# Building a nanobody around a phenylalanine: substitutions against a DUF4258 domain

One phenylalanine gives this binding site its character. It lies on a strand of the target, and much of the binder's third loop gathers around it, together with a residue from the first loop. Around this greasy centre sit a glutamate and a lysine on neighbouring helices, so a binder has to satisfy both oil and charge.

The target is a DUF4258 domain-containing protein from *Micrarchaeota archaeon*. The binder is a nanobody. All structures here are models, and every effect on binding is a computed prediction, not a laboratory result; whether any of these designs really binds is unknown.

Target: MRLSKGELELVFSLHAVFRAEERGIDGRTLKAVVATGSFEKFGKNGLKIVKQTRDGRIVLVCRFLKPGLVKILTVEKAD

Starting binder: EVQLVESGGGLVQAGESLRLSCAASGSILSNYIMGWYRQPPGKQREGVAAIDSLGGTRYAESVKGRFAISKANAKNTVYLQMNSLRPEDTAVYYCKVIVGLDFYWGQGTQVTVSS

The predicted pose of the binder on its target:
């Protein structure tokens, strides 16, 4: 399966939005992570989008709902 | 492109209620999140309540049991019913809509709760 940023639609879960807020990650940062981050498949339908930032490593944990549609399930930040 | 119009703010006394509305104009996809945030005087903006397109809700702990978020799908409108208001609820309240990766903010409506 080939992944291209222009070919994927991403949507947030409520949980992911609140986790980003708890960690001080605003919407502009989340959009930048999707635009410039590394896409890492895992499991059957899993996708992680990873970006190293000055204040820590941001990981979007996602799942394909169907080809071309990805739901962001949670947002993690680690130093 | 989505534009948001907030209404319903004002000056009330502690213990009273207000209902905020946020109407979204433009096209909204079936998978969206709408919510309310507030910025108290001299403090950072904080989340209050949010609702997704399936009706799932989430609340800040400080407002649970007092505030209720709801939506009218046919009108692309979200409501925040604020009961048992306290002076610490005084803030500018903002509507936020997330569609895909696009984040939209309203202009804000002032809520002032006097003791």
């Amino acid at each position: 399966m080939r992944l291209s940023k222009g070919e994927l639609e991403l949507v947030f879960s409520l949980h992911a939005v609140f986790r980003a807020e708890e960690r001080g990650i605003d919407g502009r940062t989340l959009k930048a992570v999707v635009a410039t981050g590394s896409f890492e498949k895992f499991g059957k339908n899993g996708l992680k989008i990873v970006k190293q930032t000055r204040d820590g490593r941001i990981v979007l944990v996602c799942r394909f709902l169907k080809p071309g549609l990805v739901k962001i399930l949670t947002v993690e930040k680690a130093d | 492109e989505v534009q948001l119009v907030e209404s319903g703010g004002g000056l009330v006394q502690a213990g009273e209620s207000l209902r905020l509305s946020c109407a979204a104009s433009g096209s909204i996809l079936s998978n969206y999140i709408m919510g309310w945030y507030r910025q108290p005087p001299g403090k950072q903006r904080e989340g209050v309540a949010a609702i997704d397109s399936l009706g799932g809700t989430r609340y800040a702990e400080s407002v649970k049991g007092r505030f209720a978020i709801s939506k009218a799908n046919a009108k692309n409108t979200v409501y925040l019913q604020m009961n048992s208001l306290r002076p610490e609820d005084t803030a500018v309240y903002y509507c936020k809509v997330i569609v895909g990766l696009d984040f939209y903010w309203g202009q804000g409506t002032q809520v002032t709760v006097s003791s």

Numbering runs sequentially along each chain, not by an antibody scheme. The phenylalanine is target Phe12. In the starting model, binder Ile33 (CDR1) and Ile98, Leu101 and Phe103 (CDR3) pack against it. Lys96 and Asp102 form salt bridges with target Glu21 and Lys31, while Arg58 (CDR2) reaches target His15 and Phe18. Each candidate below is compared with the parent sequence, the best design so far.

## Aspartate in place of Arg58, leucine in place of Phe103

This candidate is computed to be strongly unfavorable, and the parent sequence stands. Arg58 hydrogen-bonds to target His15 and packs on Phe18; Phe103 covers Phe12 and Gly27. With both replaced, the model finds no reliable placement for the binder. Aspartate is shorter and reverses the charge, which may forfeit the CDR2 contacts.

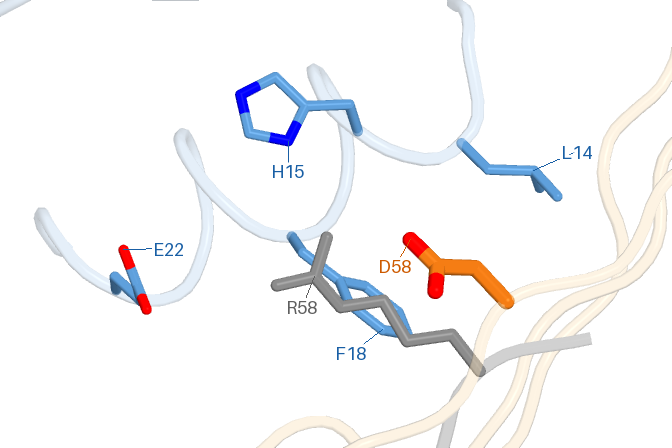
Aspartate in place of Arg58 near target Leu14, His15, Phe18 and Glu22, with the old side chain gray, the new one orange and the target blue. These views use one predicted model apiece and draw its polar contacts as dashes; the text counts only contacts that most of the models share.

## Leucine in place of Ile33, aspartate in place of Gly56, tyrosine in place of Arg58

Predicted affinity decreases for this trio, so none is kept. Leu33 still packs on target Phe12 and Leu14 but leaves Ser13. Tyr58 gains Leu14 and keeps Phe18, yet gives up the hydrogen bond to His15. Asp56 touches Leu14 as lightly as glycine did, while neighbouring Asp52 loses its packing there. The lost polar contact at position 58 may contribute.

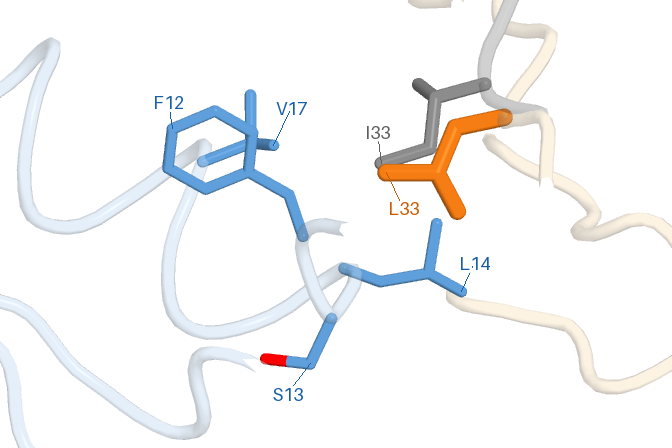
Leucine in place of Ile33, beside target Phe12, Ser13, Leu14 and Val17.

## Aspartate in place of Gly56, tyrosine in place of Phe103

Predicted affinity is essentially unchanged, and the parent sequence is retained. Tyr103 packs on target Phe12 and Gly27 just as Phe103 did, and Asp56 again only grazes Leu14. Tyrosine keeps the aromatic ring, which probably explains why so little changes.

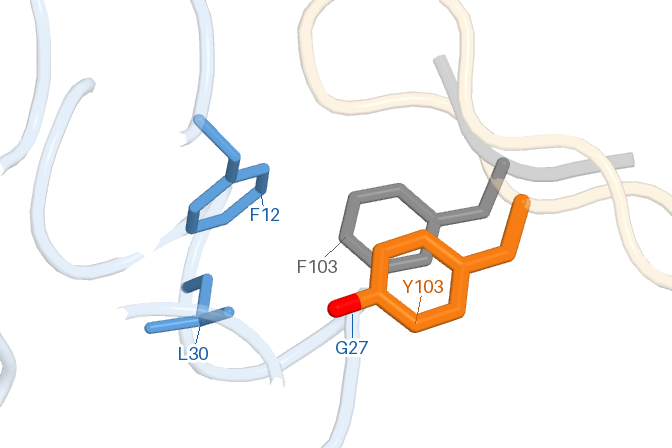
Tyrosine in place of Phe103, beside target Phe12, Gly27 and Leu30.

## Leucine in place of Ile33, isoleucine in place of Leu101, asparagine in place of Phe103

Together these substitutions are expected to reduce affinity severely; the parent sequence stays. All three positions pack on target Phe12 in the parent, with Leu101 also reaching Val34 and Phe103 reaching Gly27. The variant has no trustworthy pose. Asparagine is polar and lacks an aromatic ring, so it is likely a poor match for this greasy patch, though the trio cannot be separated.

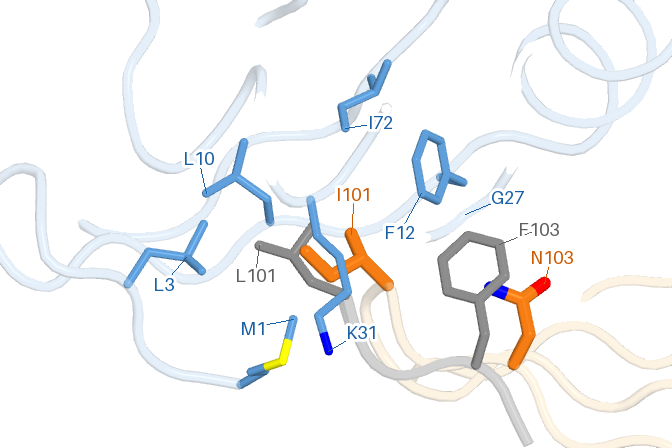
Isoleucine in place of Leu101 and asparagine in place of Phe103, near target Phe12, Gly27, Lys31 and Ile72.

## Threonine in place of Asn31, serine in place of Gly100, isoleucine in place of Leu101

The prediction barely moves, and nothing is carried forward. In CDR1, Thr31 packs on target Val11 as Asn31 did. In CDR3, the Ser100 side chain hydrogen-bonds to the backbone of Leu10, and Ile101 keeps Phe12 and Val34 while adding Leu10. These extra contacts look helpful, and the model does not show why they bring no gain.

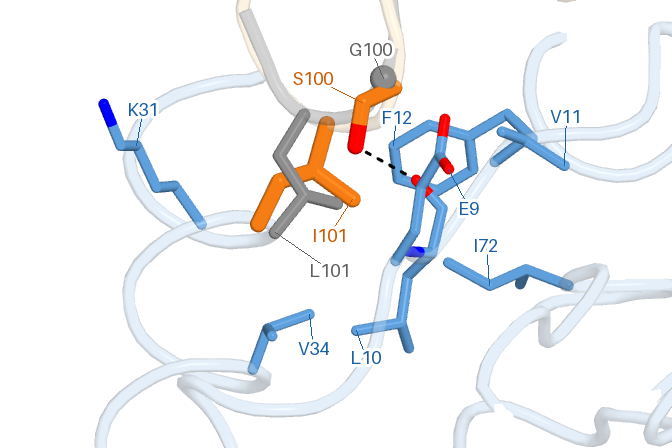
Serine in place of Gly100 and isoleucine in place of Leu101, near target Leu10, Phe12 and Val34.

## Aspartate in place of Asn31, alanine in place of Ile98, leucine in place of Phe103

Predicted affinity falls sharply, leaving the parent sequence in place. Ile98 packs on target Phe12 and Val17, Phe103 on Phe12 and Gly27, and Asn31 on Val11. The candidate's own pose is too uncertain to read. Alanine offers much less greasy surface than isoleucine, a plausible part of the loss.

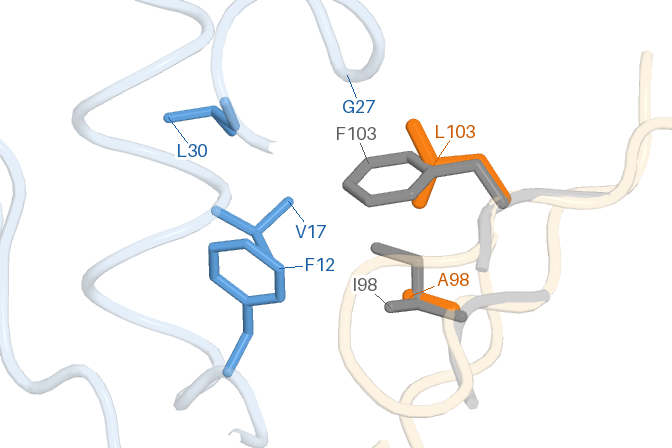
Alanine in place of Ile98 and leucine in place of Phe103, laid onto the earlier design's pose near target Phe12, Val17, Gly27 and Leu30.

## Tryptophan in place of Arg58, isoleucine in place of Gly100

This pair is computed to be highly unfavorable and is dropped. Arg58 supplies the hydrogen bond to target His15 and packing on Phe18, while Gly100 merely brushes Leu10 and Phe12. No dependable pose emerges. Tryptophan brings bulk but no positive charge, which may suit this spot poorly; isoleucine's added size at position 100 could also matter.

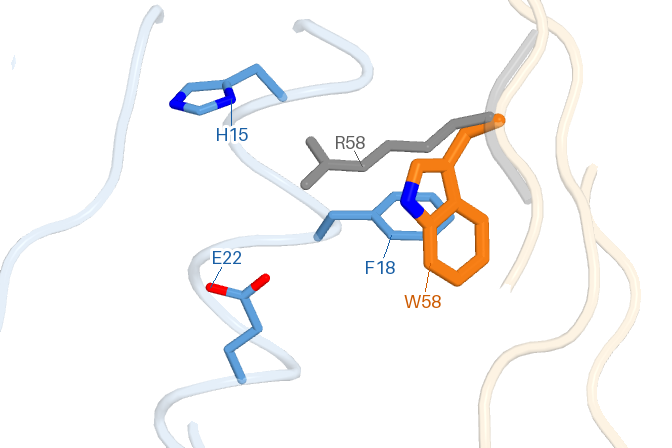
Tryptophan in place of Arg58, laid onto the earlier design's pose near target His15, Phe18 and Glu22.

## Tryptophan in place of Ile51, phenylalanine in place of Asp52, phenylalanine in place of Gly56

A large drop in affinity is predicted for this candidate, and the parent sequence continues. All three positions lie in CDR2 near target Leu14: Asp52 packs on it, while Ile51 and Gly56 make only slight contact. The altered complex cannot be placed with confidence. Three large aromatic rings may simply crowd this edge.

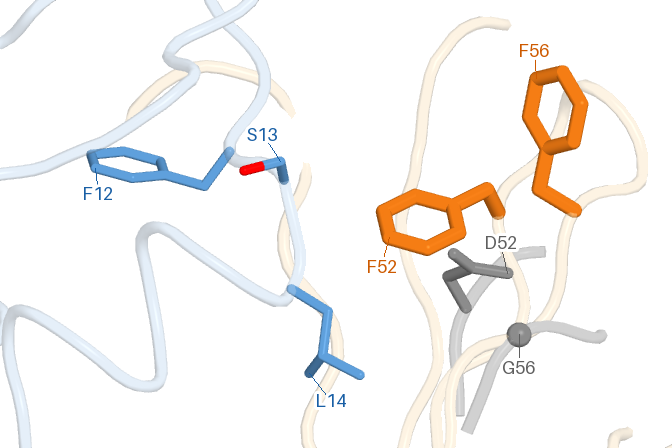
Phenylalanine in place of Asp52 and of Gly56, near target Phe12, Ser13 and Leu14.

## Isoleucine in place of Thr57, lysine in place of Arg58

Predicted affinity increases, and both substitutions enter the parent sequence. Lys58 gives up the hydrogen bond to target His15 but packs on it, keeps Phe18 and adds Leu14. Ile57 touches Leu14 as faintly as threonine did. Elsewhere, framework Arg45 gains a salt bridge with Glu21 as Tyr37 loses its hydrogen bond there. Lysine's long, positively charged chain appears to suit this spot, although the pair was tested together.

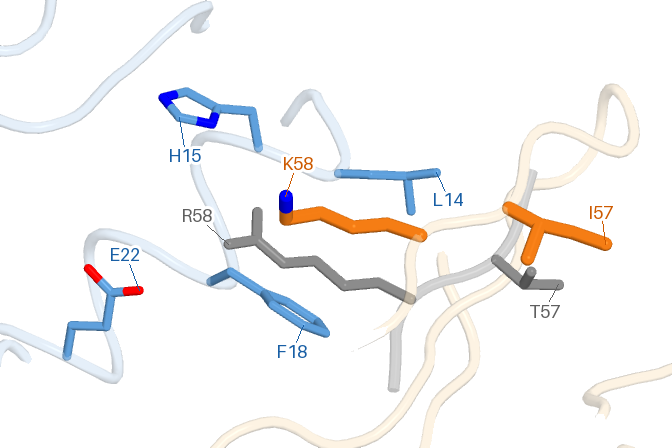
Isoleucine in place of Thr57 and lysine in place of Arg58, near target Leu14, His15, Phe18 and Glu22.

## Arginine in place of Ser30, histidine in place of Asn31, asparagine in place of Gly100

This candidate is expected to reduce affinity, so the parent sequence is unchanged. Arg30 forms a salt bridge with target Glu9, where Ser30 had no steady contact. His31 keeps the packing on Val11 but loses Asn31's hydrogen bond to Glu9, and Asn100 now packs on Met1. The contacts do not clearly explain the decline.

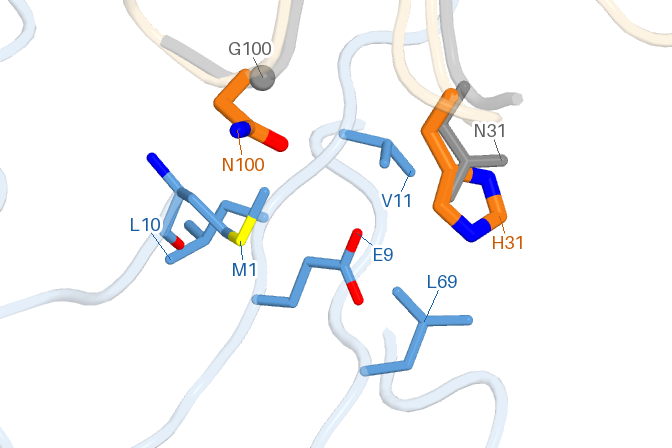
Histidine in place of Asn31 and asparagine in place of Gly100, near target Met1, Glu9, Leu10 and Val11.

## Lysine in place of Asn31, phenylalanine in place of Leu101, serine in place of Phe103

Here the computed effect is strongly unfavorable, and all three changes are discarded. Phe101 spreads over target Met1, Phe12, Leu30, Lys31 and Val34, but Lys31 and Ser103 of the binder hold no steady contact. The whole pose shifts: Ile98 leaves Phe12, Lys58 leaves His15, and Arg45 loses its salt bridge with Glu21. Small, polar serine probably cannot replace the packing of Phe103.

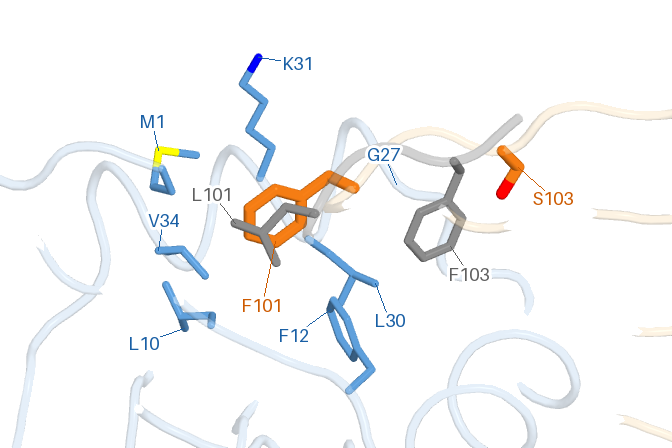
Phenylalanine in place of Leu101 and serine in place of Phe103, near target Met1, Phe12, Gly27, Leu30 and Val34.

## Histidine in place of Asn31, threonine in place of Ile98

Predicted affinity rises, and both substitutions are carried forward. His31 retains target Val11 without the hydrogen bond to Glu9; Thr98 retains Phe12 but not Val17. Lys96 also loses its salt bridge with Glu21. In exchange, Ile33 packs on Val17, Tyr37 on Phe18 and Phe103 on Asp26. This broader packing may outweigh the losses, but the pair's effects cannot be divided.

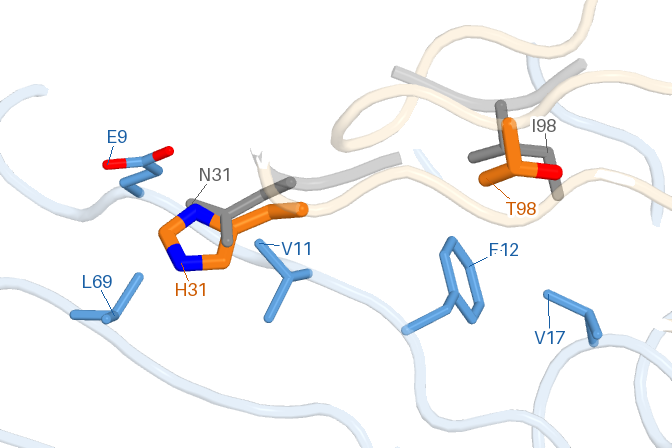
Histidine in place of Asn31 and threonine in place of Ile98, near target Glu9, Val11, Phe12 and Val17.

## Glutamate in place of Asp52, glutamate in place of Asp102

No meaningful change in affinity is predicted, and the parent sequence remains. Glu52 still packs on target Leu14. In CDR3, Glu102 keeps the salt bridge with Lys31 and packs on it too. Both substitutions preserve the negative charge, a likely reason for the near tie.

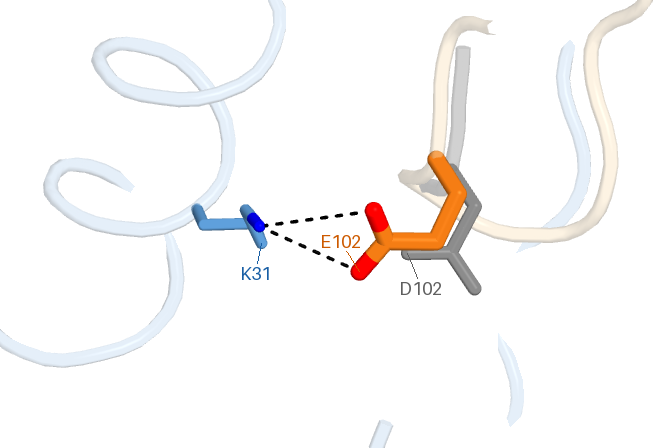
Glutamate in place of Asp102, facing target Lys31.

## Isoleucine in place of Lys58, leucine in place of Gly100

Predicted affinity drops steeply, and neither substitution is kept. Ile58 holds target Leu14 and Phe18 but loses His15, and Leu100 adds only glancing contacts. Arg45 leaves Glu21 and Asp52 leaves Leu14, while Lys96 regains its salt bridge with Glu21 and Thr98 packs on Val17. Losing the positive charge at position 58 may be part of the problem.

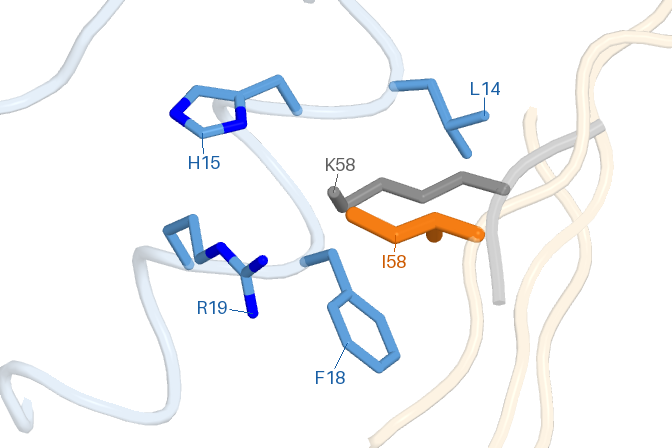
Isoleucine in place of Lys58, near target Leu14, His15, Phe18 and Arg19.

## Proline in place of Ile33, valine in place of Leu101

The pair is computed to be very unfavorable, so the parent sequence holds. Ile33 packs on target Phe12, Ser13, Leu14 and Val17; Leu101 packs on Leu10, Phe12, Lys31 and Val34. The replacement complex has no convincing pose. Valine is smaller than leucine and may fill the pocket less well, while proline's rigid ring could disturb CDR1.

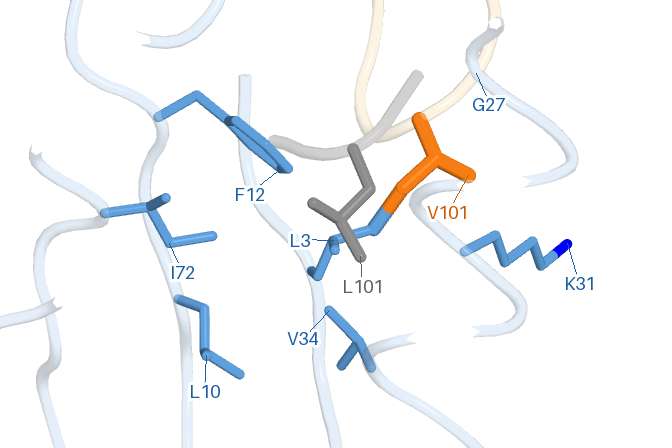
Valine in place of Leu101, near target Leu10, Phe12, Lys31 and Val34.

## Arginine in place of His31, asparagine in place of Asp52, glutamine in place of Val99

This trio is expected to enhance affinity, and all three changes join the parent sequence. Arg31 forms a salt bridge with target Glu9 and packs on Val11 and Leu69, despite sitting near the like-charged Lys66. Asn52 touches Leu14 more lightly than aspartate did, and Gln99, like Val99, makes no steady contact. Thr98 gains Val17 as Ala50 loses Phe18. Arginine's charge pairing with Glu9 is the most visible gain, though not an isolated one.

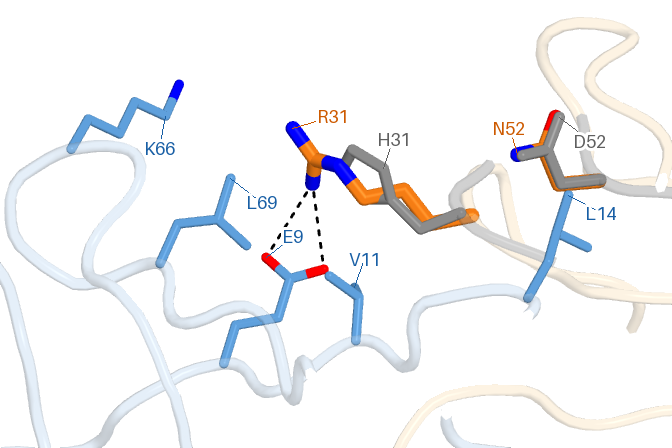
Arginine in place of His31 and asparagine in place of Asp52, near target Glu9, Val11, Leu14, Lys66 and Leu69.

## Valine in place of Ala50, arginine in place of Lys58, serine in place of Leu101

Affinity is predicted to fall heavily, and the parent sequence is kept. Lys58 packs on target Leu14, His15 and Phe18, Leu101 on Phe12, Lys31 and Val34, and Ala50 makes slight contact with Leu14 and Phe18. The variant yields no reliable pose. Serine's small, polar side chain probably serves the greasy patch poorly; the parts played by Val50 and Arg58 remain unknown.

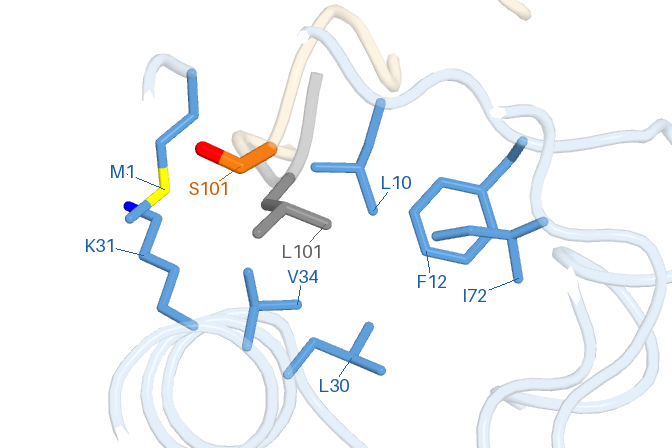
Serine in place of Leu101, laid onto the earlier design's pose near target Phe12, Leu30, Lys31 and Val34.

## The final design

The best design overall is the parent sequence that carries Arg31, Asn52, Ile57, Lys58, Thr98 and Gln99. Its predicted affinity is far higher than the starting design's, and its modelled interface is confident.

Final binder: EVQLVESGGGLVQAGESLRLSCAASGSILSRYIMGWYRQPPGKQREGVAAINSLGGIKYAESVKGRFAISKANAKNTVYLQMNSLRPEDTAVYYCKVTQGLDFYWGQGTQVTVSS

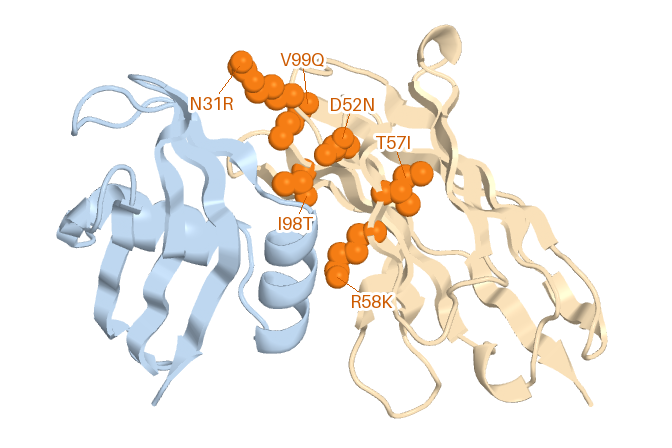
The whole final complex, with the target pale blue, the binder pale orange and the side chains that differ from the start shown as orange spheres.

## What this target wants from a binder

The predictions favor a greasy cluster around target Phe12. Position 103 looks best as an aromatic: tyrosine matches phenylalanine, while every candidate with leucine, asparagine or serine there does far worse, always alongside other changes. Leucine is the safest choice at 101. Isoleucine is tolerated in one combination, but those containing valine, serine or phenylalanine fail badly. Isoleucine remains the choice at 33, since no candidate that replaces it improves. Position 98 accepts threonine, which still packs on Phe12.

Charge matters around that core. Position 102 wants an acid to face target Lys31, and framework Arg45 pairs with Glu21. At position 31, arginine can reach Glu9, and the prediction improves when it arrives with its two partners; aspartate and lysine appear only in candidates that fail. Position 58 favors lysine beside Leu14, His15 and Phe18, whereas the candidates with aspartate, tyrosine, tryptophan or isoleucine there all lose ground. Arginine served in the starting design, but its return came in a failed combination, so its standing is unsettled.

Finally, the predictions advise against bulk where contact is light. Large aromatics across CDR2 near Leu14, and isoleucine or leucine at position 100, accompany steep losses, while serine at 100 is tolerated. Because nearly all these substitutions were tested in company, each preference is best treated as a lead to test singly.